# Mutating a minibinder against a Roseateles lipoprotein

The target was a Roseateles protein containing an ABC-type transport auxiliary lipoprotein component domain. Its binding site was a face of β-strands and the loops beside them, where exposed aromatic and aliphatic side chains lay among charged ones.

Target sequence: MKPSPHHFTASAAALVGALLLSACASDVPPPRSVALQSLQAMPPATQVANSSASKASVVVDRVILPDLIRRNHLLERIAAGEVHYRDVARWAEPLSEAVPRVLADDLSALLGRSVTLSKLRPQPSTSDPAWLLWLDVRSLEADGQGRVTLEAHWSWLREGKPEVRWQQGRFEASASSRDPERIAYAHSQVLQQLAQAMAAELARQP

Starting 70-residue minibinder: DDDEDYSGMSKKEQRKYKRMRYRERALFHEAMLEEFGGQFSEEEKKKPEKSIKYYKKKDAEEAAKAAADA

The predicted pose of the binder on its target:
């Protein structure tokens, strides 16, 4: 026996109503603002300070970003020579501010010691030289399939007696979708991988 | 960035520290060009080269301030 036409008519009306409401409600979606975050488990600030009491200070000193990612909108690499800035997906703060801060947070957790930004050091001293991190980000980009790639050159050096020994690395993470929050999470994942490599190298310094 | 807090140092110490930091910032770009410059286009070299000139100029400016305060 065939289902009642009343059943099909009611289902069709509900579906059409849902489609119309979606179209009216979402002509231009509001911009999404997303953020980088530290993915390392952070010890409490008191514990980190106590852990580093007998070791040299660690400072994220210089971080250079490519011009392509200094804009607020999320970047997608379409092809080797072509990029697209997403109209409705933005960083909540410039990456030039977020990257150094998130790296400092990641490194603090990995090293078990306080890691600061140069502009926030309480009182620099010539008698207590720090380990300085220099970072040149060559690329930090998502592609159209949600793969995020970070290419970076970095060096640790002692303040006041710099001996530069460049390291380089390429790090990748894939977002589960092109949703802006998932893309931002993948950015945080490649920064975590970079911080892990930096922390491992600092542990090998004499 | 030149917004480090120097308030715990004398004027003379602050100037000496600033000069050291400007020279280090110039070294950052010099060392980068020395190691990786062969991989850079001429356009990509412009920004590091401008930064080197800028920080060397800032170092010279601090030297002039020290002479003026003497």

The binder's first helix lay across target W134, V164 and W166. Binder residues named here are numbered 55 or lower, and target residues 61 or higher. All structures and binding effects were computed, and only experiments could confirm them.

## M9->F and R25->L

Binder loop residue M9 grazed target P124, while R25, in the first helix, lay against the like-charged R62. Mutating both was predicted to diminish binding relative to the starting design. F9 met P122 and L25 stayed against R62, but the binder shifted and its Y17 lost hydrogen bonds to R121 and E159. Those losses may have outweighed any relief of repulsion.

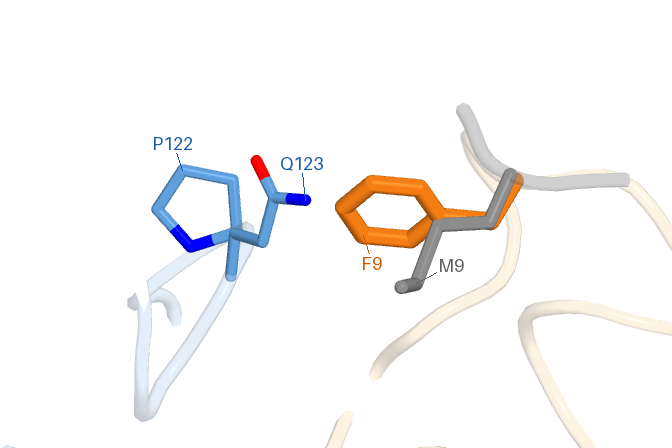
M9->F near target P122 and Q123, with the old binder overlaid on the new pose; old side chains are gray, new ones orange and target residues blue. In every panel, a dashed line is a polar contact in that particular model; only those that persist from model to model count as bonds in the text.

## E24->W

E24, in the first helix, hydrogen-bonded to the backbone of target G160. With tryptophan there, computed binding went down. The ring reached W134, L157, G160 and P162, but the backbone bond disappeared, as did both hydrogen bonds from Y17. Added surface apparently did not repay the lost polar contacts.

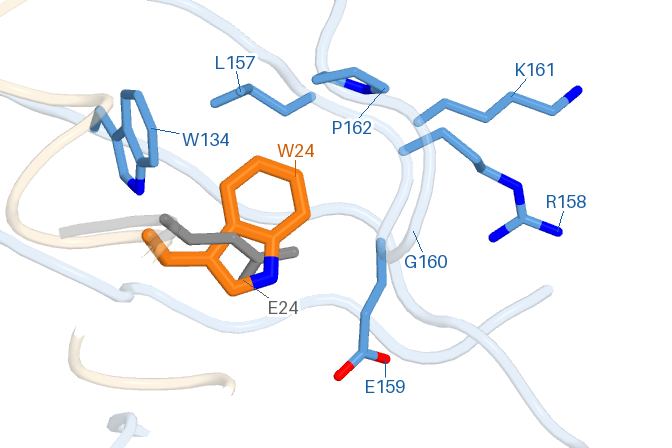
E24->W beside target W134 and the L157 to P162 segment.

## F36->L and P48->I

Binder F36 rested against target H153 and W166, whereas P48, in the second helix, made no consistent contact. The pair was predicted to boost binding and became the running best. L36 kept both partners and added Q168, while I48 stayed out of the interface. Leucine may have fitted better, or replacing proline may have steadied the helix; the effects were not separated.

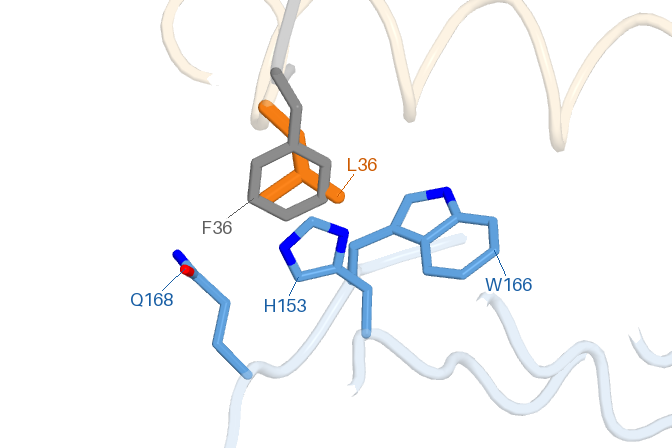
F36->L with target H153, W166 and Q168.

## M20->K, R25->F and L36->I

In the running best, M20 touched target E159 and G160, R25 paired with D61 and leaned on W134, and L36 met H153, W166 and Q168. The triple mutation was predicted to destabilize the complex severely. No reliable binding arrangement emerged, so the cause remained open. Losing the salt bridge and placing a β-branched residue in the helix were both plausible costs.

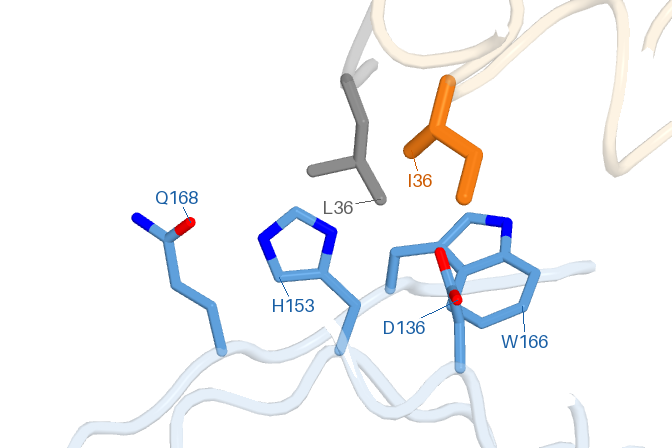
L36->I with target D136, H153, W166 and Q168.

## Q39->L and F40->Y

Binder Q39, late in the first helix, hydrogen-bonded to target H153 and Q168, and the adjacent loop residue F40 lay against R138. Computed binding went down sharply when both were changed. The binder could not be placed with confidence, although leucine's inability to form glutamine's hydrogen bonds offered one explanation.

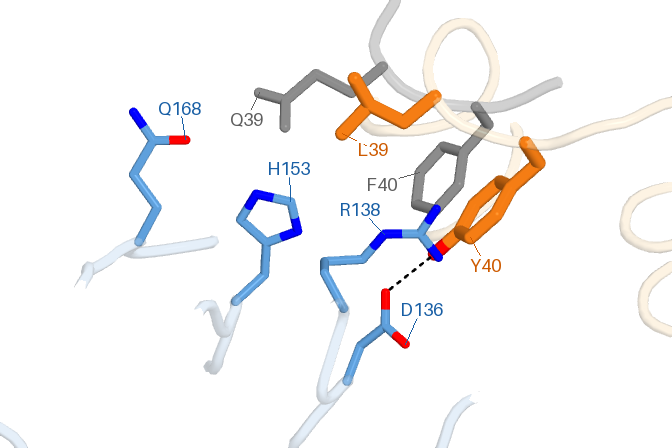
Q39->L and F40->Y with target D136, R138, H153 and Q168.

## M9->L, L27->R and Q39->L

Binder M9 now touched target P124 and S125, L27 lay along P162, E163 and V164, and Q39 bonded to H153 and Q168. This variant was predicted to diminish binding greatly. L9 met Q123 and P124, and R27 bonded to the backbone of K161 and P162 but left V164. L39 only brushed its neighbors. Lost nonpolar contact at 27 and lost hydrogen bonds at 39 could both have contributed.

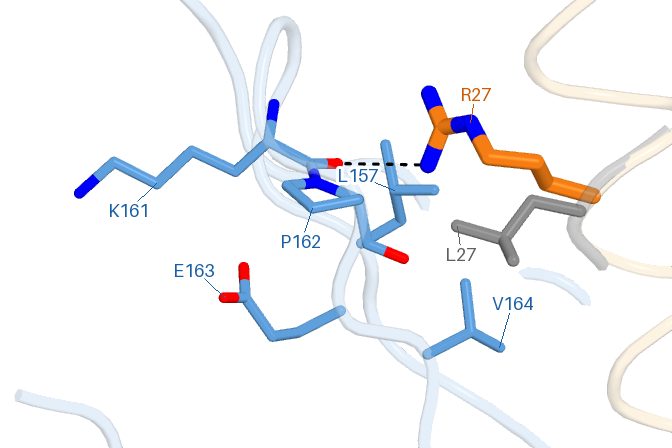
L27->R with target L157 and K161 to V164.

## F40->Y

The binder's F40, against target R138, was next mutated alone. Computed binding went up, and Y40 joined the running best. The ring stayed on R138, while the added hydroxyl allowed hydrogen bonds to D136 and H153, probably explaining the gain. The result also implicated Q39->L in the earlier decline of that pair.

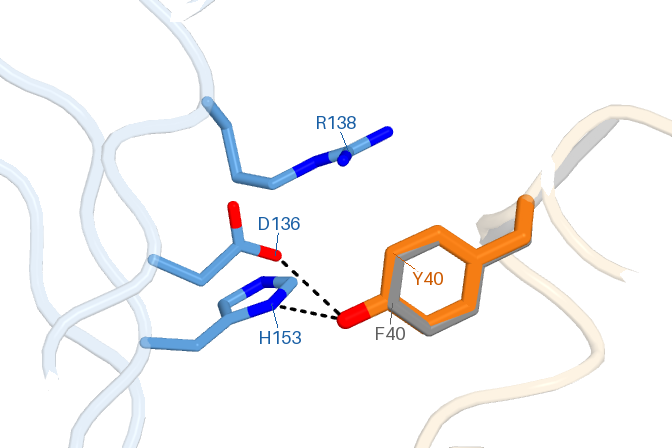
F40->Y with target D136, R138 and H153.

## L36->M and Y40->D

Binder L36 contacted target H153, W166 and Q168, while Y40 bridged D136 and H153 and covered R138. Replacing both was predicted to destabilize the complex markedly. M36 found no lasting partner, and D40 formed a salt bridge with R138 but lost tyrosine's hydrogen bonds. An exposed charge pair was apparently poor compensation for these losses.

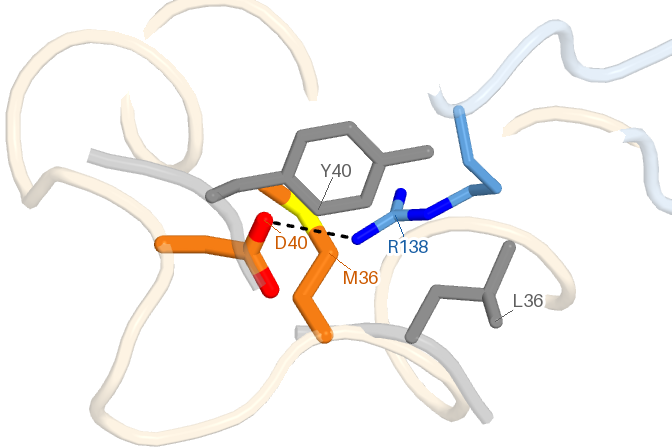
L36->M and Y40->D near target R138, with the old binder overlaid on the new pose.

## L36->F and Q39->F

L36 and Q39, a helical turn apart, shared target H153 and Q168, with L36 also touching W166. With phenylalanine at both, computed binding went down steeply. F36 retained H153 and W166, but F39 merely skimmed R138. The changes undid the earlier leucine substitution and removed glutamine's hydrogen bonds, and either could have mattered.

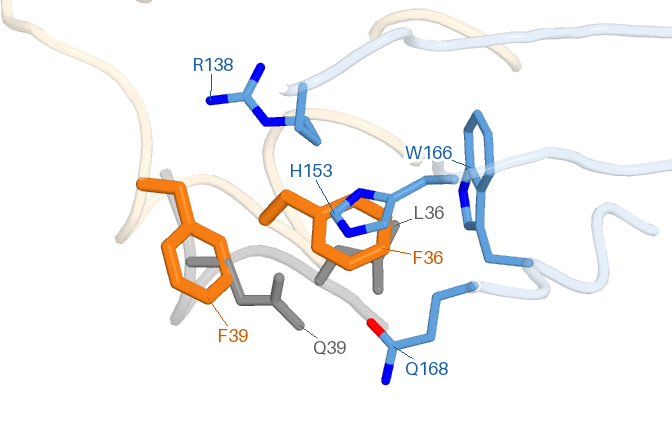
L36->F and Q39->F with target R138, H153, W166 and Q168.

## D5->N, H29->W and E35->Q

Binder loop residue D5 had no regular partner. In the first helix, H29 touched target W134, and E35 lay against R165 and W166, bonding to the latter's backbone. Together the mutations were predicted to stabilize the complex, and all were carried forward. N5 lightly touched Q123 and P124, W29 spread across R62, I64 and W134, and Q35 bonded to the backbone of V164 and W166. Broader packing and the added backbone bond were both plausible contributors.

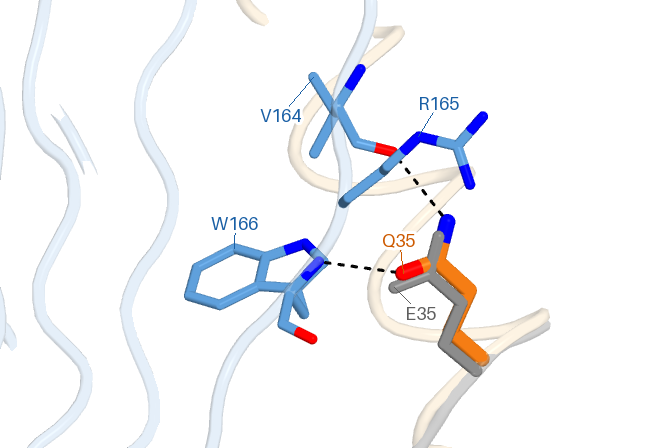
E35->Q with target V164, R165 and W166.

## R21->S and F28->Q

Binder R21 formed salt bridges with target D61 and E159. F28, central to the interface, contacted L132, W134, S155, W156, L157 and V164. The double mutation was predicted to diminish binding drastically, and no dependable model of the complex resulted. Serine could not preserve the salt bridges, and glutamine brought a polar group to a largely hydrophobic patch, so either might have been responsible.

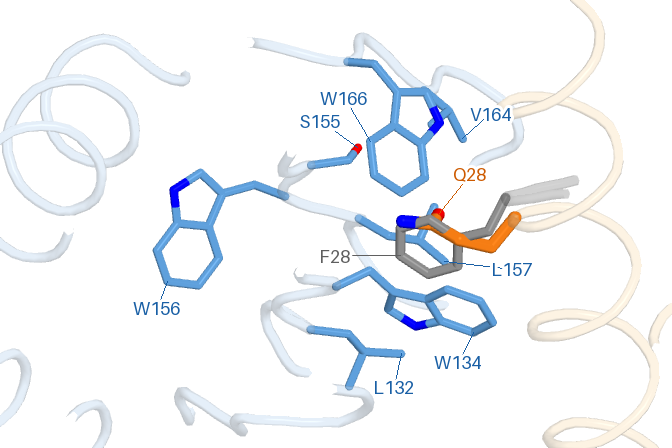
F28->Q with target L132, W134, S155 to L157, V164 and W166.

## R25->P and Q39->R

Binder R25 paired with target D61 and touched W134, while Q39 bonded to H153 and Q168. Computed binding went down by a wide margin, leaving the binder's position uncertain. Proline could have disrupted the helix, and arginine at 39 could have been repelled by the target's nearby R138.

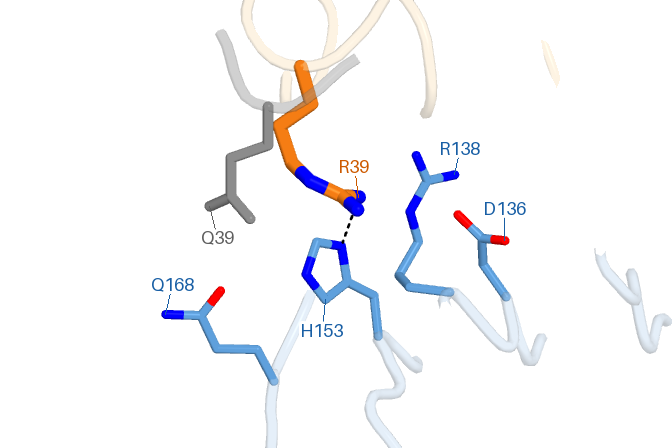
Q39->R with target D136, R138, H153 and Q168.

## W29->D

The binder's W29 covered target R62, I64 and W134. This single mutation was predicted to destabilize the complex substantially. D29 retained only W134 and formed no salt bridge with R62. The patch therefore seemed to favor a broad ring over a short acid, despite the neighboring positive charge.

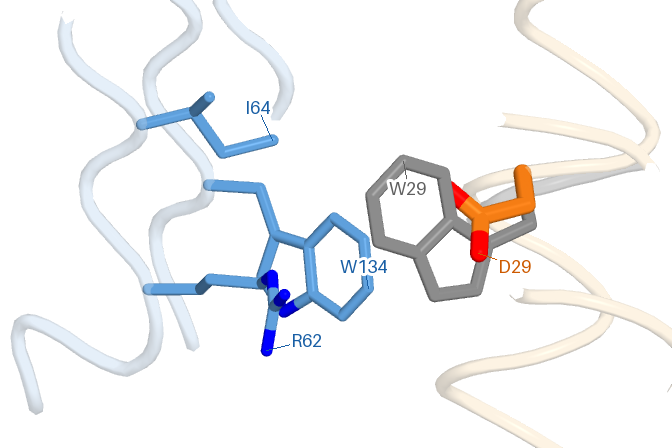
W29->D with target R62, I64 and W134.

## F28->V

Binder F28 reached from target L132 and W134 across to L157 and V164, and made a backbone hydrogen bond with W166. Computed binding was essentially unchanged with valine, and the running best kept F28. V28 touched only W134 and W166 but preserved the backbone bond. A small hydrophobic residue apparently sufficed, so phenylalanine's many contacts overstated the need for its ring.

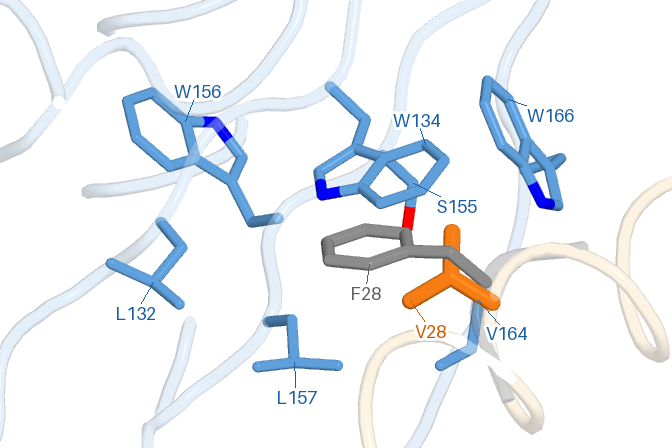
F28->V with target L132, W134, S155 to L157, V164 and W166.

## F28->I and L36->W

Binder F28 occupied the hydrophobic patch around target W134, and L36 sat against H153, W166 and Q168. This variant was predicted to diminish binding. I28 met W134, L157 and W166, while W36 exchanged Q168 for Q167. Binder Q35 and Q39 lost their bonds to V164 and H153, respectively. Since valine had been tolerated at 28, crowding by W36 seemed the likelier cause, though it was not tested alone.

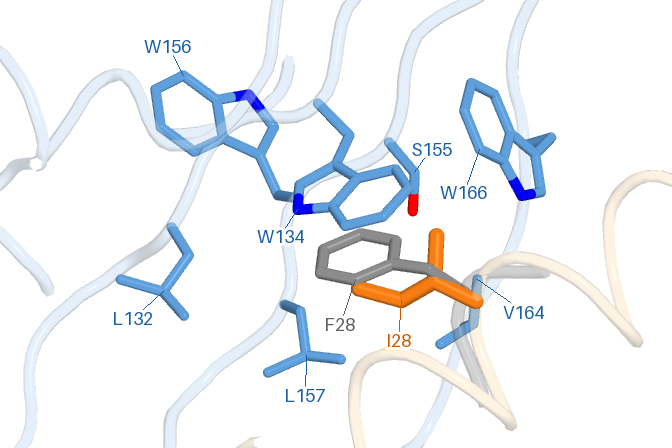
F28->I with target L132, W134, S155 to L157, V164 and W166.

## L27->F and Q35->V

Binder L27 touched target P162 and V164, and Q35 bonded to the backbone of V164 and W166. Computed binding went down heavily. F27 added contacts with L157 and E163, but V35 simply rested against W166, without the hydrogen bonds. Their loss may have been costly, or the larger ring may have displaced its neighbors, since binder E24 also left L157 and P162.

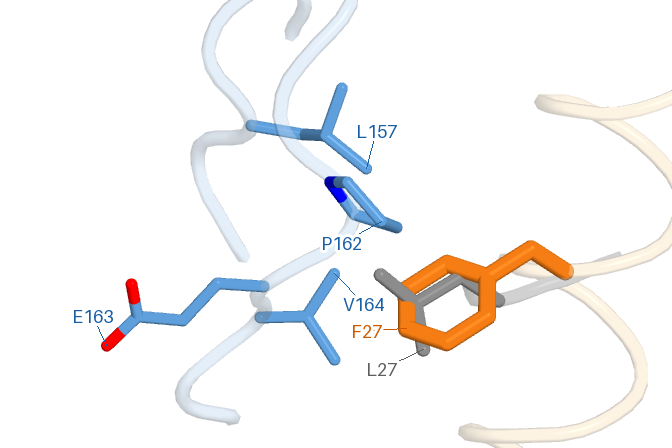
L27->F with target L157, P162, E163 and V164.

## The resulting design

The best design overall carried D5->N, H29->W, E35->Q, F36->L, F40->Y and P48->I. It was predicted to bind far better than the start, with a confidently modelled interface.

Final sequence: DDDENYSGMSKKEQRKYKRMRYRERALFWEAMLEQLGGQYSEEEKKKIEKSIKYYKKKDAEEAAKAAADA

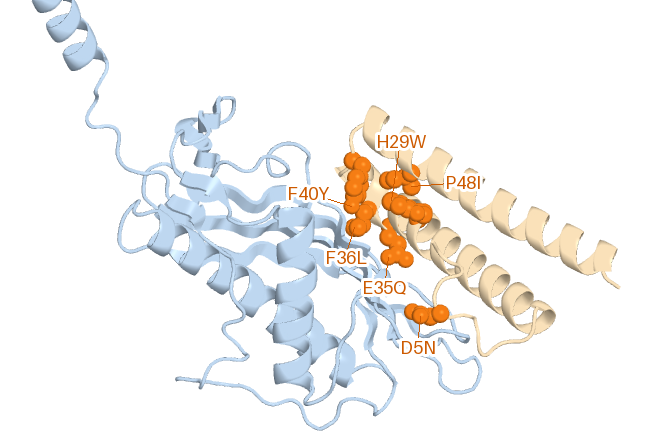
The final complex, with the target pale blue, the binder pale orange and side chains differing from the start shown as orange spheres.

## What the target favors

The predictions favored a helix with a hydrophobic center and polar contacts on either side. Single mutations gave the clearest guidance: tryptophan at binder position 29 over target R62, I64 and W134; tyrosine at 40 bonding to D136 and H153; and glutamate rather than tryptophan at 24, beside the G160 backbone. Position 28 accepted either phenylalanine or valine.

Combined mutations supported, less directly, leucine at 27 and 36, glutamine at 35 for the backbone of V164 and W166, and glutamine at 39 for H153 and Q168. They also favored keeping R21 and R25 opposite target D61, and preserving the hydrogen bonds from Y17 to R121 and E159.

The predictions argued against a short acid at 29, and less firmly against one at 40, bulky rings at 36 and proline within the first helix. Above all, variants that traded a hydrogen-bonding side chain at 24, 35 or 39 for a hydrophobic one had lower computed binding, even when they gained contacts.